User: The target is phosphatidylethanolamine-binding protein from Phasmatodea.

Target sequence: MRVAACFLSLLCVCVAEESCSYQLPDDFKTACGLLNLKVTSASGHTLVDDSNCDQLFSKAEFSTKPEIKYTAANTGKQYSLVMVDPDAPNHKEGQYWLHWIIANIKGSDLKDGNISLGDQVIGYHPPGPPKGTGEHRYIFLLFEQHHTNIQLTKPETRPRFPLAKWISEQEGLFCHLVAGIQFRVQFEE

Starting binder: QLRPLTQAEKEAILEELLMEMNAQDYGLSMNNPADRAKLRARARRLMATQGDDYMDYYSDDIEARQ

Expert: Every structure and binding outcome here comes from computation, not from experiment.

User: What do D53V and D60L do to the starting binder?

Expert: Together they are predicted to be deleterious. Binder D53 forms a salt bridge with target R160, and binder D60 hydrogen-bonds to the backbone of target K131. Valine and leucine can do neither, though the variant has no reliable pose to confirm the cause. The start remains the working design.

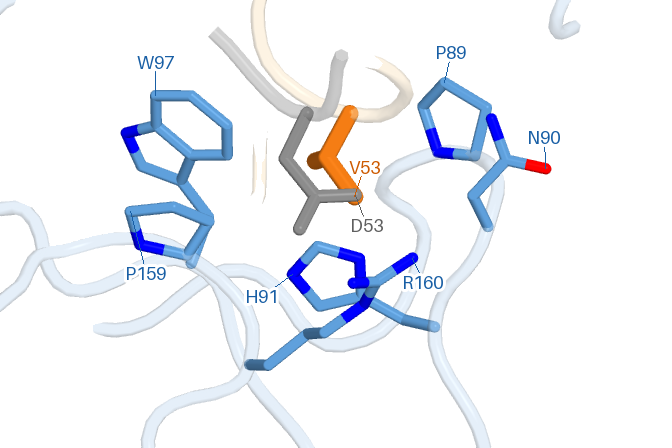
D53V near target P159 and R160, with the old side chain gray, the new one orange and target residues blue. Only one of the repeated predictions is pictured each time, with dashes for its possible hydrogen bonds; some don't hold up in repeat predictions, and the text doesn't count them.

User: What about Y54V?

Expert: Predicted affinity is far lower. Y54, on the binder's second helix, rests against target W97 and P159 and hydrogen-bonds to the R158 backbone. Valine probably lacks the reach for this, and the model cannot place the design confidently.

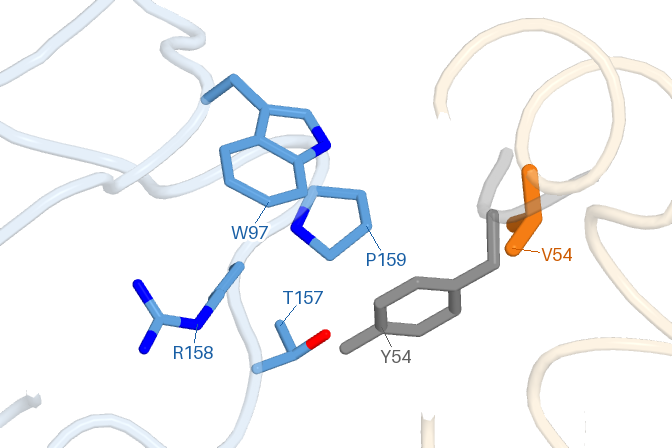
Y54V beside target W97, R158 and P159.

User: And Y54R with Y57F?

Expert: This design underperforms in silico. R54 keeps no steady contact in place of the tyrosine's. Binder Y57 hydrogen-bonds to target D85 and H99, whereas F57, with no hydroxyl, lies against target N90, H91, P159 and R160. Binder Q50 also loses its packing. Either replacement could be responsible.

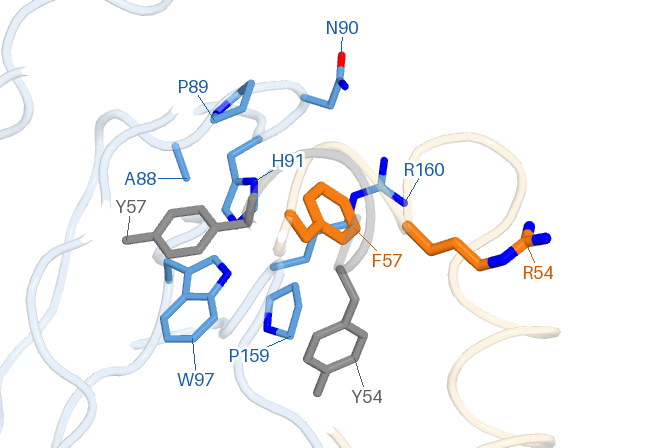
Y57F and Y54R among target N90, H91, W97 and P159.

User: How does Y57M fare?

Expert: It is computed to be strongly favorable and becomes the working design. Methionine gives up the hydrogen bonds to target D85 and H99, keeps the packing against A88, W97 and P130, and adds H136. A flexible, nonpolar chain may fit this pocket better than a rigid ring. Nearby, binder D56 shifts from target N90 to P89, and binder D60 trades its bond to target K131 for a salt bridge with K59.

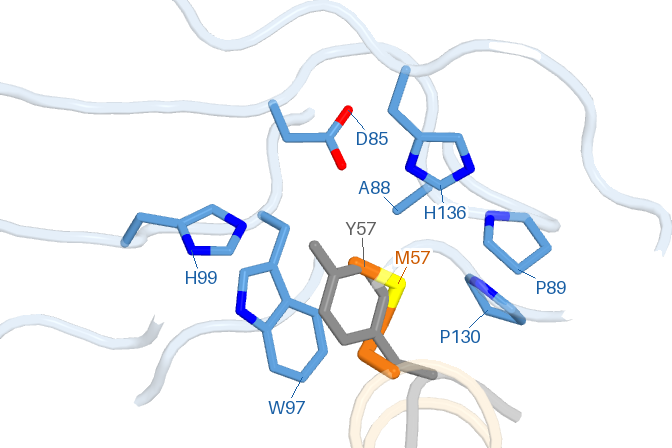
Y57M surrounded by target A88, W97, P130 and H136.

User: What if Q50Y and D56F are added?

Expert: The pair is predicted to be neutral and is not kept. Y50 loses glutamine's hydrogen bond to target T157 but lies against T157, P159 and R160. F56 extends its position's contact from target P89 to P130 and T133. Binder Y54 loses its bond to target R158, so added packing may just offset lost hydrogen bonding.

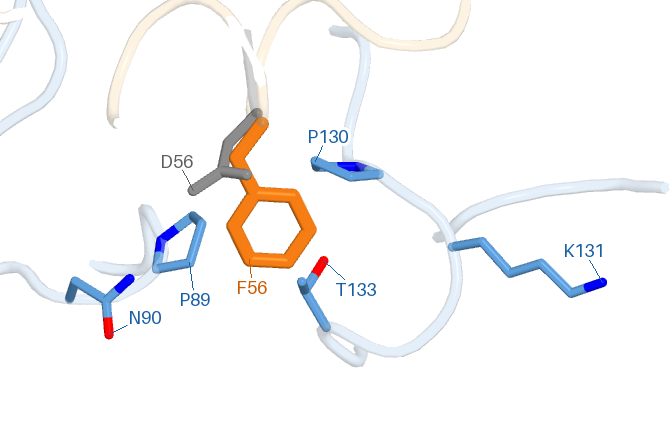
D56F next to target P89, P130 and T133.

User: What about D25F with Y54L?

Expert: By the model, this design is much less likely to bind. D25, on the binder's first helix, touches target I122, hydrogen-bonds with G123 and K154, and pairs with the charge of R158. Phenylalanine removes the acid, while leucine removes the ring against target W97. No dependable pose emerges to separate the effects.

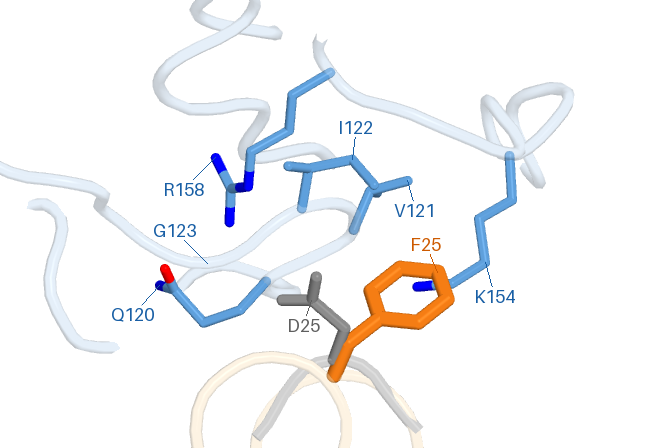
D25F laid onto the earlier design's pose, near target I122, G123 and R158.

User: And R42K with D52E?

Expert: This combination outperforms in silico, and both replacements join the working design. K42 keeps arginine's hydrogen bond to the backbone of target E156 and adds a salt bridge to that residue. Binder position 52 has no steady target contact before or after. The salt bridge is a plausible reason, but neither replacement is tested alone.

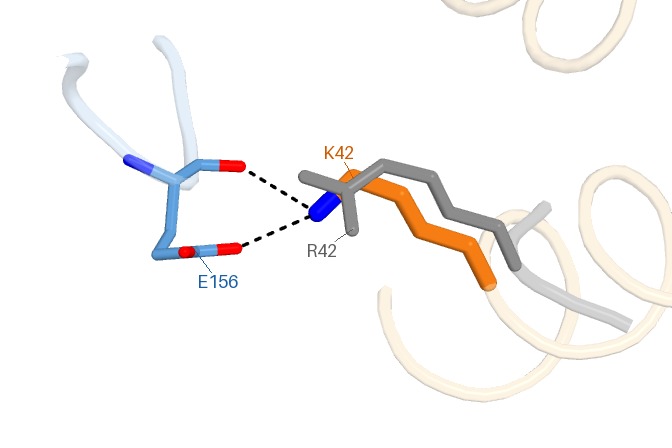
R42K beside target E156.

User: What happens with D25I and K42Q?

Expert: Predicted affinity drops sharply, and the binder's placement becomes uncertain. Isoleucine cannot reproduce the salt bridge to target R158, nor glutamine the one to target E156. Losing charge pairing along this loop probably explains the fall.

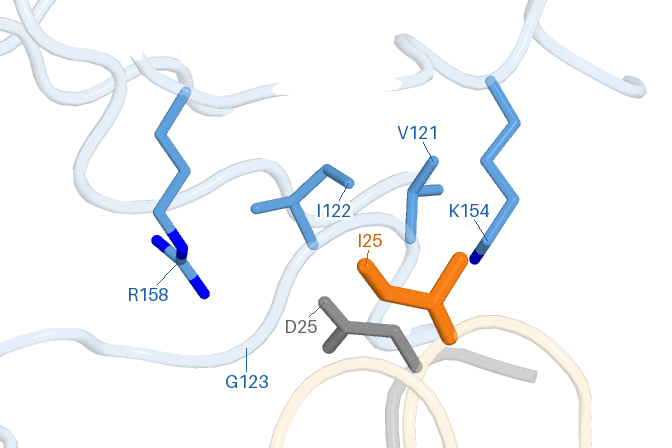
D25I overlaid on the earlier design's pose, with target G123, K154 and R158.

User: How about K42R with D53A?

Expert: They are computed to be unfavorable. A53 still touches target P159 but loses the salt bridge to R160, and binder D25, Y54 and M57 also shed contacts, despite new hydrogen bonds elsewhere. R42 retains the salt bridge to target E156, so that interaction is not unique to lysine. This points toward D53A without isolating it.

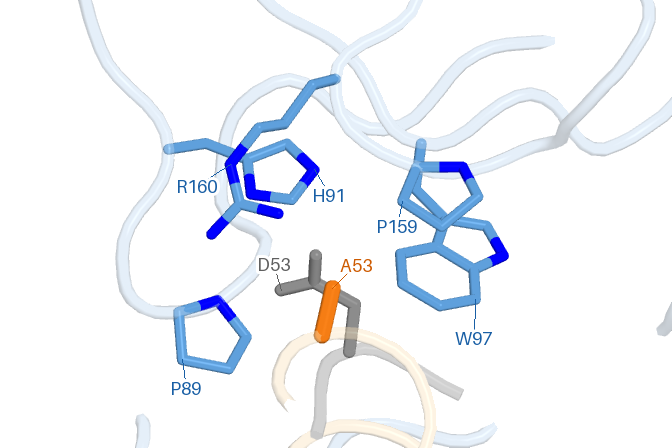
D53A close to target P159 and R160.

User: And D53W with D56F?

Expert: The design underperforms badly in silico, with no trustworthy pose. Bulky rings replace the aspartates that meet target R160 and P89. Since D56F is tolerated alongside Q50Y, suspicion falls on tryptophan, which removes the salt bridge and may crowd the site.

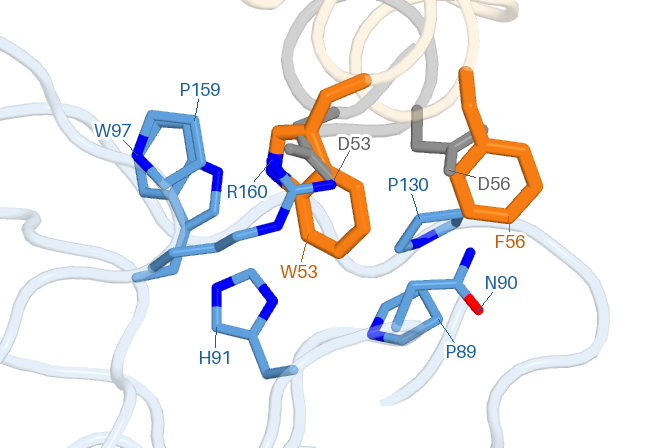
D53W and D56F amid target P89, P130, P159 and R160.

User: What do L46P and Y54R do?

Expert: They are predicted to be severely deleterious, and the model settles on no clear complex. Binder L46 leans on target T157, and proline there probably distorts the second helix. Arginine meanwhile puts a charge where tyrosine meets target W97 and P159.

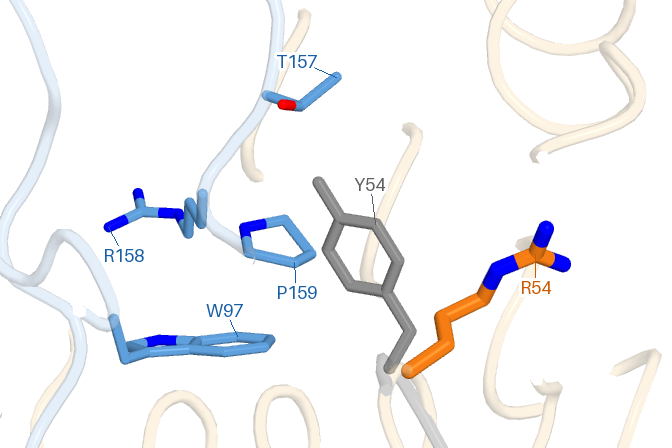
Y54R laid onto the earlier design's pose, by target W97, T157 and P159.

User: What about K42Y with Y54D?

Expert: Binding is far less likely, by the model. Y42 cannot form lysine's salt bridge with target E156, and D54 offers a short acid in place of the ring against target W97 and P159. Both losses may matter, but the new contacts are unresolved.

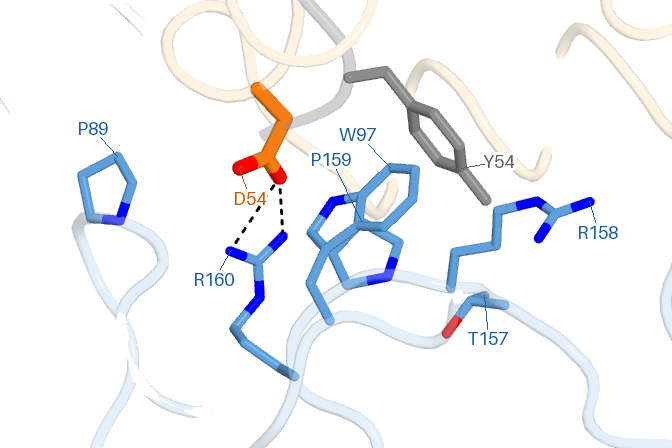
Y54D near target W97, R158 and P159.

User: And D25P with S59D?

Expert: This pair is computed to be highly unfavorable and leaves the pose in doubt. Proline removes the charge facing target R158 and may bend the first helix. Binder S59 only grazes target P130, so D25P seems the likelier cause.

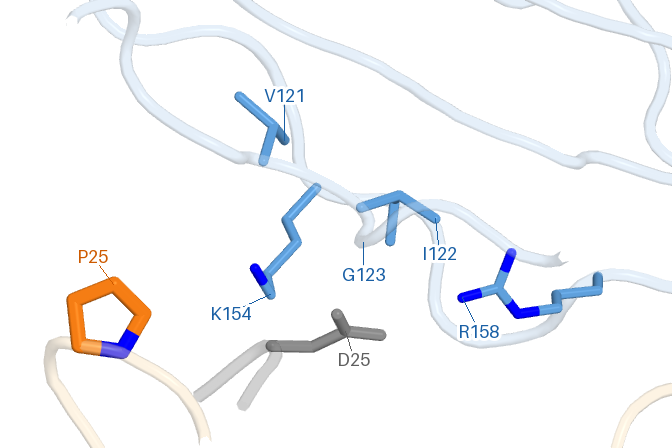
D25P superimposed on the earlier design's pose, beside target G123, K154 and R158.

User: What does D56N do alone?

Expert: Predicted affinity is lower. Aspartate sits against target P89, whereas asparagine just brushes P89, N90 and P130. This small difference in contacts does not clearly explain the result.

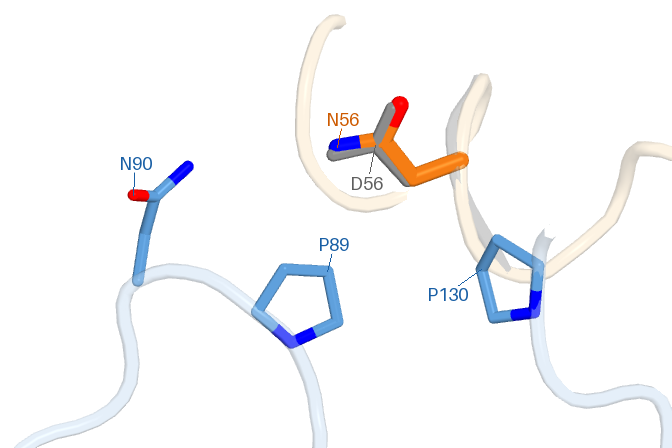
D56N alongside target P89, N90 and P130.

User: How do L46F and Y54F fare?

Expert: They underperform by a wide margin in silico, without a reliable pose. F54 keeps the ring but lacks the hydroxyl that probably bonds to the backbone of target R158. F46 may be too bulky for leucine's place against target T157. The effects cannot be told apart.

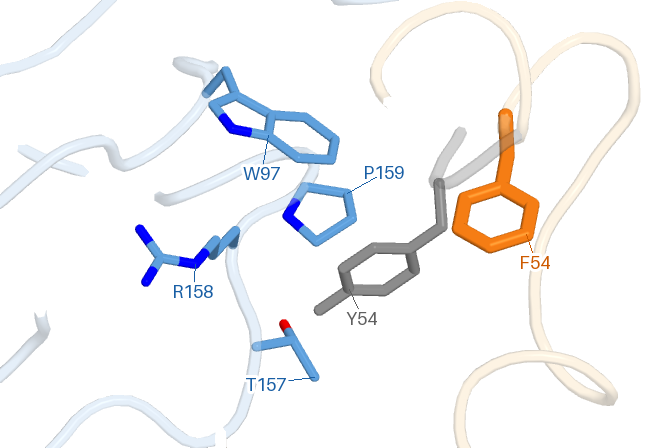
Y54F laid onto the earlier design's pose, near target W97, R158 and P159.

User: And D25N by itself?

Expert: It is predicted to be strongly deleterious. The pose shifts, and N25 hydrogen-bonds to the backbone of target N90, abandoning I122, G123, K154 and R158. Binder Q50 also loses its bond to target T157. Because asparagine is about the size of aspartate, the negative charge appears to be what matters.

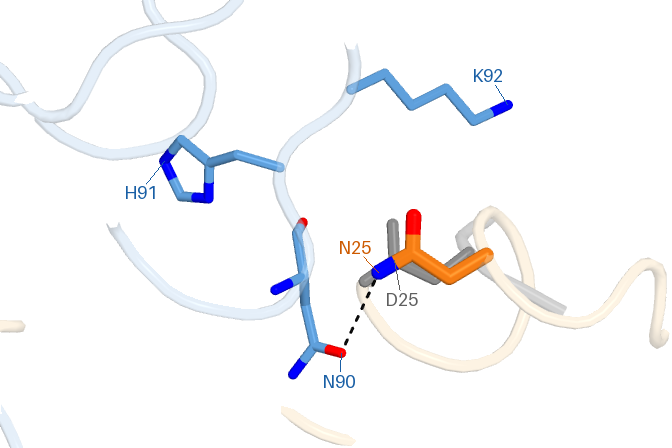
D25N with the old binder laid onto the new pose, near target N90, H91 and K92.

User: What about Y26F with Y58F?

Expert: Predicted affinity is higher, and both enter the working design. F26 keeps tyrosine's contact with target K154 and adds E156. F58 lies against target W97 and H125, just as Y58 does in the preceding working design. The hydroxyls seem dispensable, although neither replacement can take sole credit.

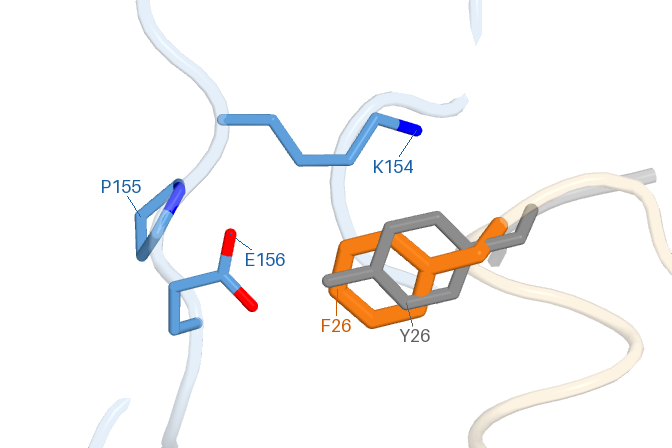
Y26F beside target K154, P155 and E156.

User: Which design ranks highest overall?

Expert: The one carrying Y26F, R42K, D52E, Y57M and Y58F. It far outperforms the start in silico, and its interface is predicted with confidence.

Final sequence: QLRPLTQAEKEAILEELLMEMNAQDFGLSMNNPADRAKLRAKARRLMATQGEDYMDMFSDDIEARQ

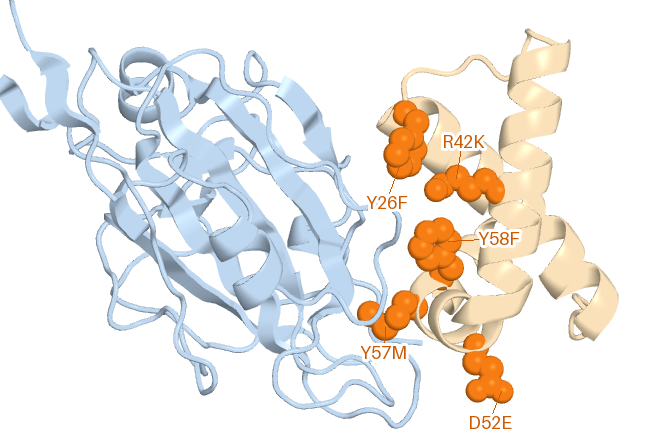
The whole final complex, with the target pale blue, the binder pale orange and side chains that differ from the start as orange spheres.

User: What does this target want from a binder?

Expert: The predictions favor charges that complement the target's loop from K154 to R160: aspartate at binder position 25 for target R158, aspartate at 53 for target R160, and a basic side chain at 42 for target E156.

Around target W97, they favor tyrosine at binder position 54 and flexible, nonpolar methionine at 57, the clearest single gain. Phenylalanines at binder positions 26 and 58 are favored as a pair. Binder L46 and Q50 give support at target T157, binder D56 at target P89, and binder D60 at target K59.

The predictions argue against removing the charge at binder position 25, even with asparagine, and against valine at 54 or asparagine at 56. Every other design replacing binder D53 or Y54, or putting proline into a helix, also ranks lower, though that evidence comes from paired replacements.